Biochemist: This site mixes small hydrophobic side chains on helices with polar and charged ones on loops. How does a nanobody satisfy both? The target is a PoNi C-terminal domain-containing protein from Pseudoalteromonas, possibly just one domain of it.

The target sequence is: MDGQIDAVGSPNINRYIYTLWWLALLQACDVAPAHIQEVLDVIGERGKDTLLDNVAIALGDNDRPISPTLYYPEIYQNLSLTFTVPNEQKPDLLNQFAQNWYSKLENLADWHDNHNCECEFEYTDYYIGYWCFELALTANVLKIHKESLEDSVYIPIDLIR

The starting nanobody is: DVQLVESGGGLVNPGGSLRLSCAASGRTVSYYHMGWFRQAPGKEREFVVAIYANGKTKDAVSLEGRFTISRDNAKNTVYLQINSLRPEDTAVYYCASPNGAVAYYLEDDEYYDYWGQGTLVTVSS

In silico complex, binder last:
């Protein structure tokens, strides 16, 4: 516990995304809640990030505190807010997240314009950046109907139930 | 194939106690979230209590803690202990479980995919 207080900065953004995608794939594959809890215990980071904390609670980690801090609000604010707004507002936030997500990553990392794949960072982002698995995770844990979502290439609609 | 079978219902006097059982097959009860609901005649189905896979519980505040969920992993069975029974507790009691890990709205019957056939509890008026 002592090493947690001032040693924690924002995690590397790739590790943050991979954590959410790991949980998204476990949920999409109908992995038993007990195993998902074991993965959440390995991930840790309890009470450190608003989005991770909300996702973890929605997956059954019901003693988890919710941090007021969101590590990457410029990318994830709308996805995180989906957990707290009234149900009728949730689809609009997911649609806004999808619309802005690729553009925000372009500004940080030029994800979608590298047709030649010469950049090492761009290569990694190309494999990751076209699909919002964390959007599908959020829609599924909050039971947001896929019919309420816009037709977007960035929304993995086949993963939403 | 997941099946849930409730038992233990019957006629009881006010102030009495009753323990309902939910035998599960096709699913290990300790790996999944489990819940109890009830439906009185002419009323909507309402949440009673749930147990998360991690063993924590959530109960309906309106029921004043008179309903306790537990499980016996060796028998793959979930129990509902009902204490201080009142005539308004007369209902069909249902055991249920969601398909996957989603636990955000365990008090909402829309999130449960597997349901038993129910067991009737009648409290004398």
């Amino acid at each position: 516990m002592d090493g947690q207080i001032d040693a924690v900065g924002s995690p590397n953004i790739n590790r943050y995304i991979y954590t959410l995608w790991w949980l998204a794939l476990l949920q999409a594959c109908d992995v038993a809640p007990a195993h998902i809890q074991e993965v959440l215990d390995v991930i840790g980071e309890r009470g450190k990030d608003t989005l991770l904390d909300n996702v973890a609670i929605a997956l059954g980690d019901n003693d988890r505190p919710i941090s007021p801090t969101l590590y990457y609000p410029e990318i994830y604010q709308n996805l995180s807010l989906t957990f707290t707004v009234p149900n009728e507002q949730k689809p609009d936030l997911l649609n806004q997240f999808a619309q802005n997500w690729y553009s925000k990553l372009e500004n940080l990392a030029d994800w979608h314009d590298n047709h030649n794949c010469e950049c090492e960072f761009e290569y990694t982002d190309y494999y990751i950046g076209y699909w919002c698995f964390e959007l599908a995770l959020t829609a599924n844990v909050l039971k947001i109907h896929k019919e309420s979502l816009e037709d977007s290439v960035y929304i993995p609609i086949d993963l939403i139930r | 194939d997941v099946q849930l079978v409730e038992s233990g219902g019957g006629l009881v006097n006010p102030g009495g106690s009753l323990r309902l059982s939910c035998a599960a097959s096709g699913r290990t009860v300790s790996y999944y979230h489990m819940g109890w609901f009830r439906q009185a005649p002419g009323k909507e189905r309402e949440f009673v209590v749930a147990i998360y896979a991690n063993g924590k519980t959530k109960d309906a505040v309106s029921l004043e803690g008179r309903f306790t969920i537990s499980r016996d992993n060796a028998k793959n069975t979930v129990y509902l202990q009902i204490n201080s029974l009142r005539p308004e507790d007369t209902a069909v009691y249902y055991c249920a479980s969601p398909n996957g890990a989603v636990a955000y709205y365990l008090e909402d019957d829309e999130y449960y995919d597997y349901w038993g056939q129910g067991t009737l509890v009648t409290v004398s008026s």

Structural biologist: All structures and binding effects here come from computed predictions, not laboratory measurements. Numbering runs sequentially along each chain, without an antibody scheme.

Biochemist: What happens with leucine in place of the binder's Tyr52 and glycine in place of Ala101?

Structural biologist: Predicted affinity decreases, so the starting design remains the running best. In CDR2, leucine keeps tyrosine's contact with target Gly60 but misses Asn62, which also loses its hydrogen bond from binder Asn54. In CDR3, glycine lacks the methyl that rests against target Pro33 and Ile36. Either loss could matter.

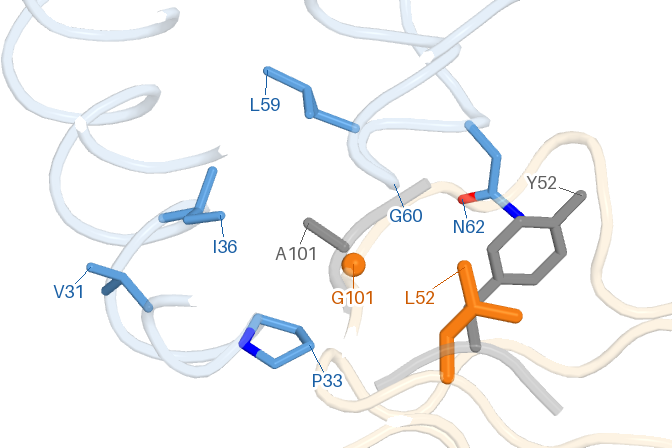
Leucine in place of binder Tyr52 and glycine in place of Ala101, with old side chains gray, new ones orange, and target residues including Pro33, Ile36 and Asn62 blue. The close-ups each come from a single predicted structure, whose polar contacts are dashed; the text follows the consensus of the predictions, so the two can differ.

Biochemist: And valine in place of Gly100?

Structural biologist: Predicted affinity decreases sharply. Glycine only grazes target Pro33, and with valine no reliable binding arrangement emerges. Perhaps CDR3 needs glycine's small size or backbone freedom here.

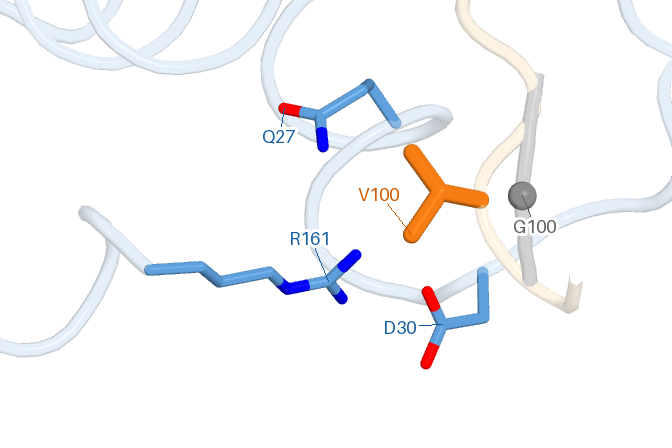
Valine in place of binder Gly100, with target Gln27, Asp30 and Arg161.

Biochemist: What about tryptophan in place of Tyr111?

Structural biologist: Predicted affinity is essentially unchanged, so tyrosine stays. Either ring lies against target Lys143, and a new hydrogen bond from binder Asn99 to target Asp30 brings no evident benefit.

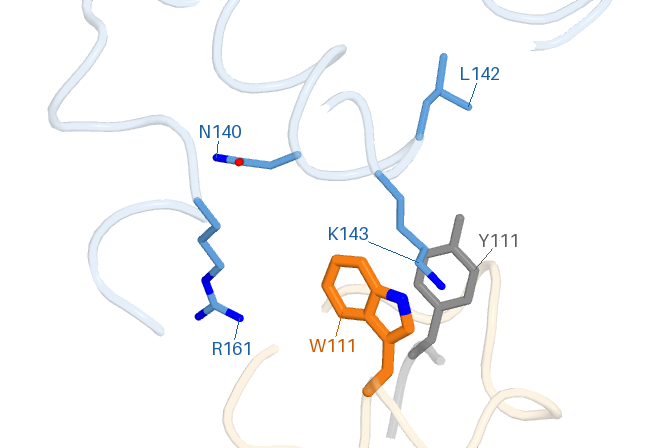
Tryptophan in place of binder Tyr111, with target Lys143 and Arg161.

Biochemist: Suppose we have phenylalanine in place of Asn54 and arginine in place of Tyr104?

Structural biologist: That variant decreases predicted affinity. Phenylalanine touches target Gln37 and Gly60 but cannot make asparagine's hydrogen bonds to the Gly60 backbone and Asn62. Arginine gives up hydrophobic contacts with target Ile57, Ala58 and Phe83, and brings positive charge near target Lys90. Both changes are plausibly costly.

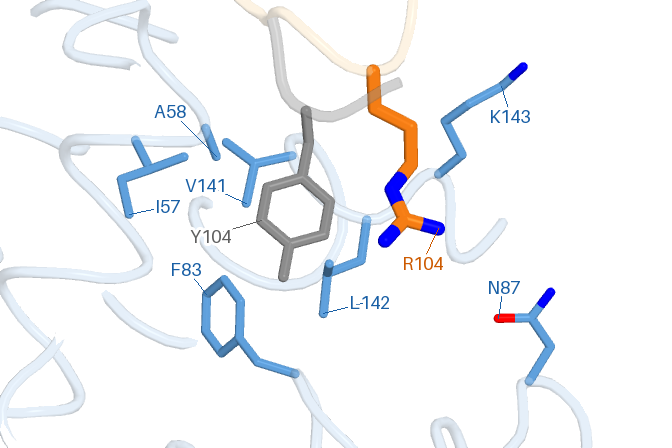
Arginine in place of binder Tyr104, with target Ile57, Ala58, Phe83 and Leu142.

Biochemist: How does arginine in place of Lys56 fare?

Structural biologist: Predicted affinity holds about level, and the change is not kept. Both positive side chains lie against target Asn62 and form a salt bridge with Asp63, so the chemistry hardly differs.

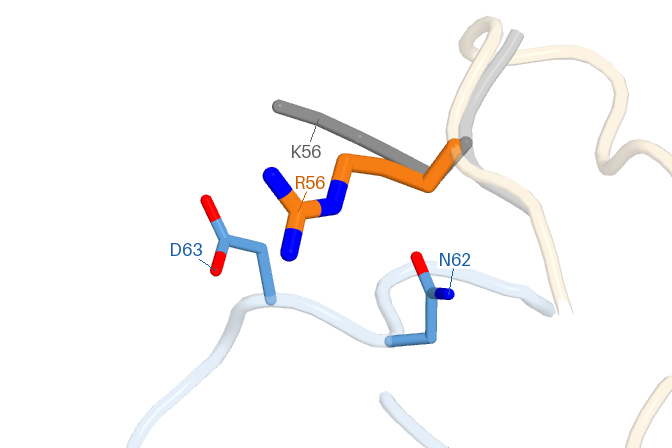
Arginine in place of binder Lys56, with target Asn62 and Asp63.

Biochemist: And threonine in place of Tyr32, with leucine in place of Tyr52?

Structural biologist: There is a large decrease in predicted affinity, and the binder's placement becomes uncertain. Binder Tyr32 covers target Ala32 and Pro33, while Tyr52 covers target Gly60 and Asn62. Removing both rings probably strips away too much packing surface.

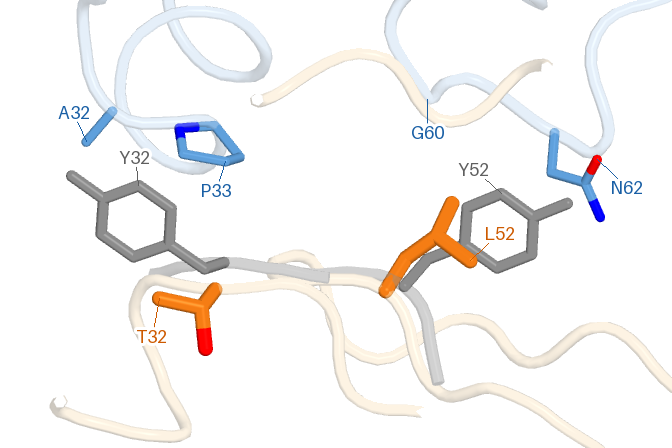
Threonine in place of binder Tyr32 and leucine in place of Tyr52, with target Ala32, Pro33, Gly60 and Asn62.

Biochemist: What of asparagine in place of Lys56 and valine in place of Tyr104?

Structural biologist: Predicted affinity increases, making this the running best. Asparagine trades the salt bridge for hydrogen bonds to target Asn62 and Asp63. Valine touches target Ala58 and Lys143, a smaller patch than tyrosine covers. A short amide may suit the polar loop, or a compact side chain may sit better beside the helices; their contributions cannot be separated.

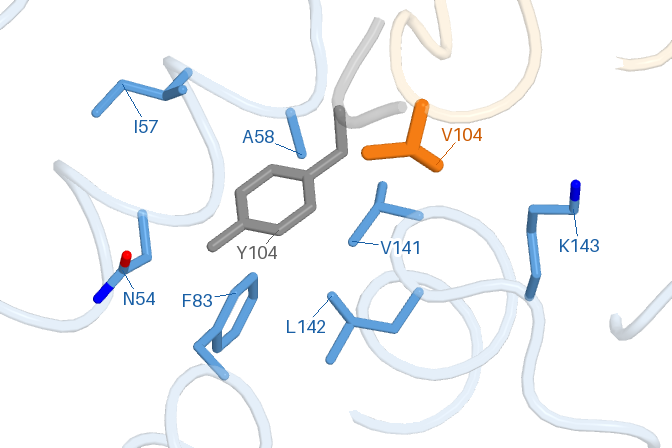
Valine in place of binder Tyr104, with target Ala58, Phe83, Leu142 and Lys143.

Biochemist: Then leucine in place of that Val104?

Structural biologist: Predicted affinity increases again, and leucine is carried forward. It keeps contact with target Ala58, though not Lys143, while binder Tyr105 now meets target Leu142. The longer side chain may help seat this stretch of CDR3.

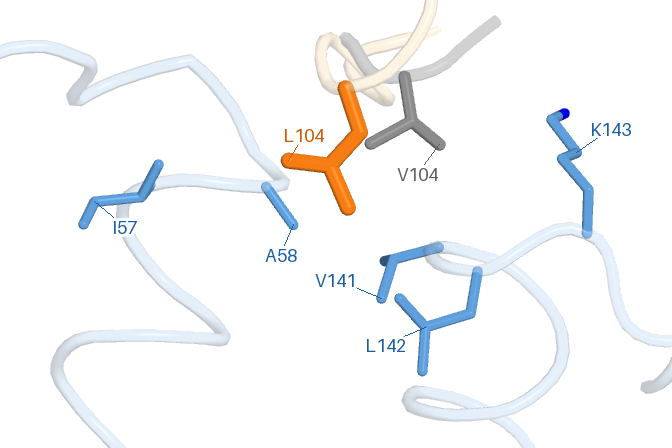
Leucine in place of binder Val104, with target Ala58, Leu142 and Lys143.

Biochemist: What about proline in place of Lys58 and isoleucine in place of Ala103?

Structural biologist: The pair increases predicted affinity and joins the running best. Isoleucine preserves the backbone hydrogen bond to target Ala58 and adds packing there. Binder Val102 gains target Gln27, and binder Leu104 moves from target Ala58 to Leu142. Neither lysine nor proline makes a lasting target contact, but proline might contribute by stiffening the backbone.

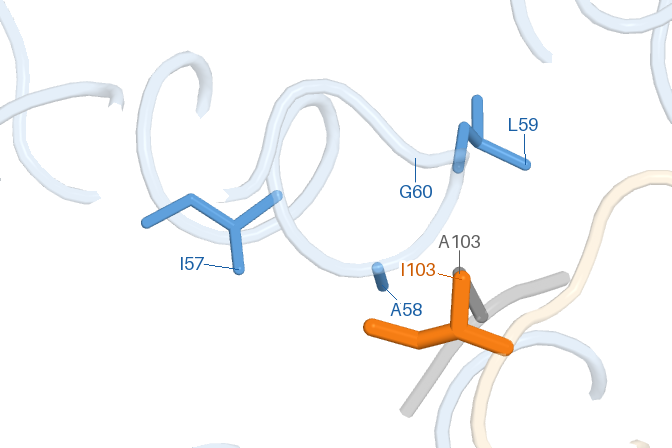
Isoleucine in place of binder Ala103, with target Ile57 through Gly60.

Biochemist: And isoleucine in place of Asn54, with serine in place of Tyr111?

Structural biologist: Predicted affinity decreases steeply, leaving no dependable model of the complex. Isoleucine cannot supply the side-chain hydrogen bonds to target Gly60 and Asn62, and serine lacks the ring that now leans on target Arg161. Either could be responsible.

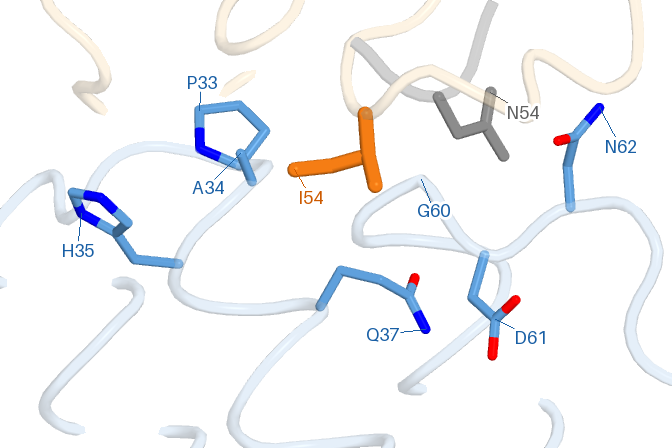
Isoleucine in place of binder Asn54, overlaid on the earlier design's pose, with target Gln37, Gly60 and Asn62.

Biochemist: How about tyrosine in place of Ile103?

Structural biologist: Predicted affinity decreases, so isoleucine stays. Both residues touch target Ala58 and keep the backbone hydrogen bond, so the contacts do not explain the difference.

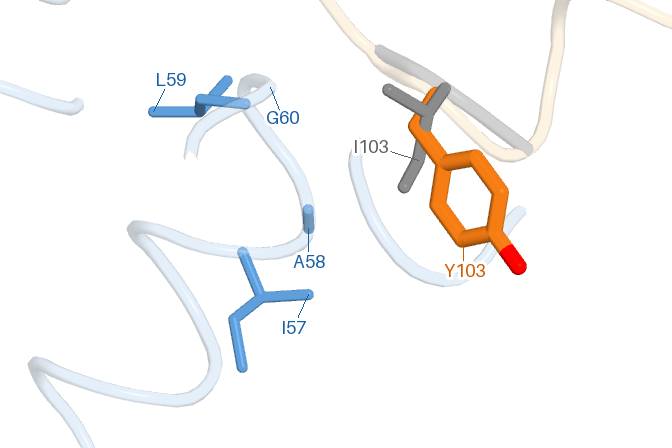
Tyrosine in place of binder Ile103, with target Ile57 through Gly60.

Biochemist: And tyrosine in place of Ser30?

Structural biologist: The decrease in predicted affinity is large. Serine just brushes target Ala34, and tyrosine finds no stable partner. The binder shifts, its Asn54 losing hydrogen bonds to target Gly60 and Asn62, and its Asn56 losing one to Asn62. Bulk in CDR1 apparently can unsettle CDR2.

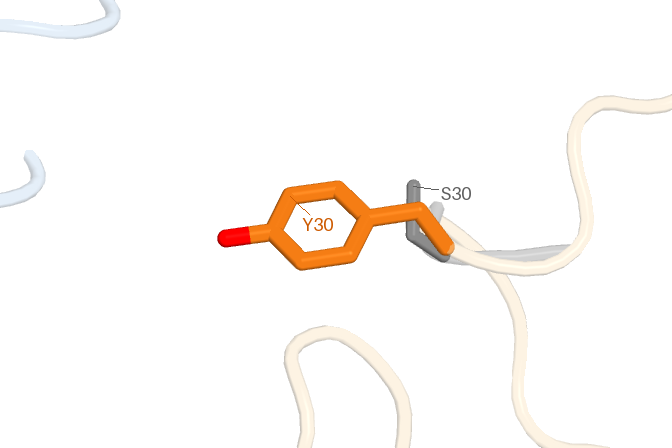
Tyrosine in place of binder Ser30, with the old binder overlaid on the new pose and no target residue near enough to draw.

Biochemist: What follows from methionine in place of Tyr52 and valine in place of Tyr105?

Structural biologist: Predicted affinity decreases greatly, and the binder has no convincing placement. In the running best, Tyr52 rests on target Asn62, and Tyr105 on target Lys143 and Arg161. Aromatic faces can pair well with amides and positive side chains, which these replacements probably cannot match.

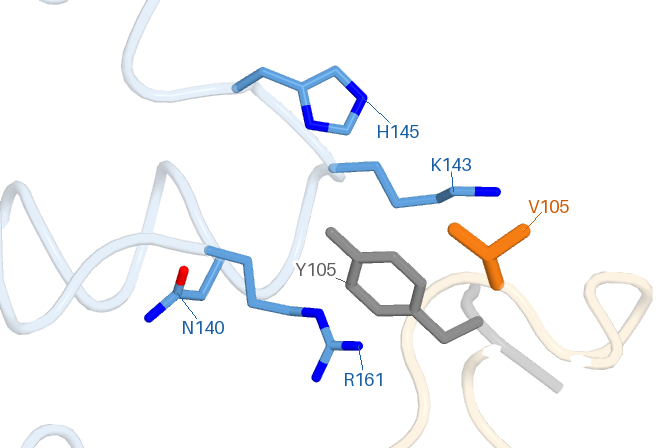
Valine in place of binder Tyr105, overlaid on the earlier design's pose, with target Lys143, His145 and Arg161.

Biochemist: And phenylalanine in place of Tyr32, with asparagine in place of Tyr52?

Structural biologist: Here too predicted affinity decreases sharply, with the complex left uncertain. Phenylalanine retains a ring for target Ala32 and Pro33, whereas asparagine removes the one beside target Asn62. That suggests position 52, although Tyr32's hydroxyl could also matter.

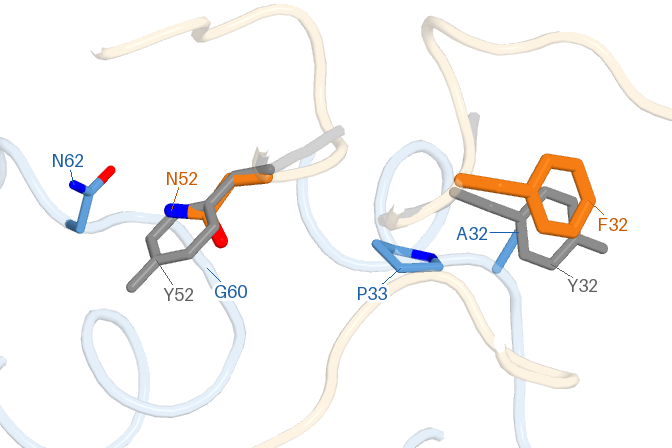
Phenylalanine in place of binder Tyr32 and asparagine in place of Tyr52, overlaid on the earlier design's pose, with target Ala32, Pro33, Gly60 and Asn62.

Biochemist: What about phenylalanine in place of Ser30 and serine in place of Ile103?

Structural biologist: This variant strongly decreases predicted affinity. Ser103 keeps the backbone hydrogen bond to target Ala58 and adds another, but loses isoleucine's packing. Phe30, like the serine it replaces, only skims target Ala34. Lost hydrophobic contact, added bulk or both may be to blame.

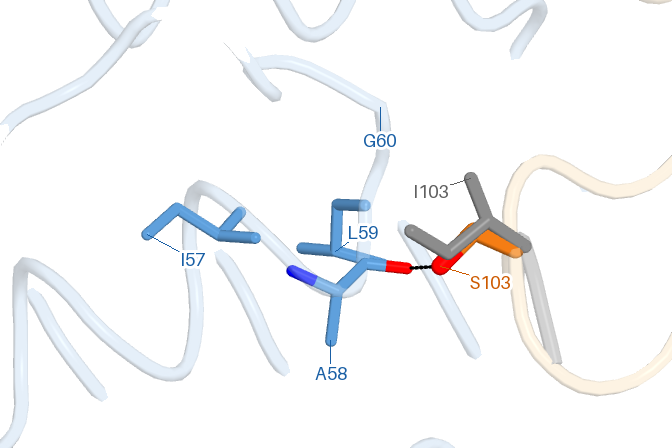
Serine in place of binder Ile103, with target Ile57 through Gly60.

Biochemist: Which design is best overall?

Structural biologist: The one carrying Asn56, Pro58, Ile103 and Leu104. Its predicted affinity is far above the starting design's, and its interface is modelled with confidence.

Its sequence is: DVQLVESGGGLVNPGGSLRLSCAASGRTVSYYHMGWFRQAPGKEREFVVAIYANGNTPDAVSLEGRFTISRDNAKNTVYLQINSLRPEDTAVYYCASPNGAVILYLEDDEYYDYWGQGTLVTVSS

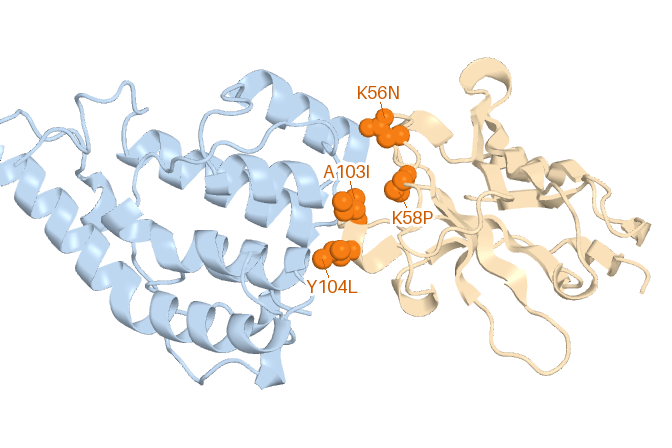
The whole final complex, with the target pale blue, the binder pale orange, and side chains that differ from the start as orange spheres.

Biochemist: So what does this target want from a binder?

Structural biologist: The predictions favor three gripping regions. In CDR1, Tyr31, Tyr32 and His33 cover target Ala32 through Ala34, with a backbone hydrogen bond to Ala34. In CDR2, aromatic Tyr52 and the short amides Asn54 and Asn56 engage the target loop around Asn62. In CDR3, aliphatic Val102, Ile103 and Leu104 meet target Val141, Ala58 and Leu142 respectively. Beside them, binder Tyr105 and Tyr111 cover the target's Lys143 and Arg161 patch, and binder Asp108 forms a salt bridge with Lys143.

They disfavor bulk at binder positions 30 and 100, and tyrosine at 103. Replacing Tyr52 or Asn54, or putting arginine at 104, also looks risky, though that evidence comes only from paired changes.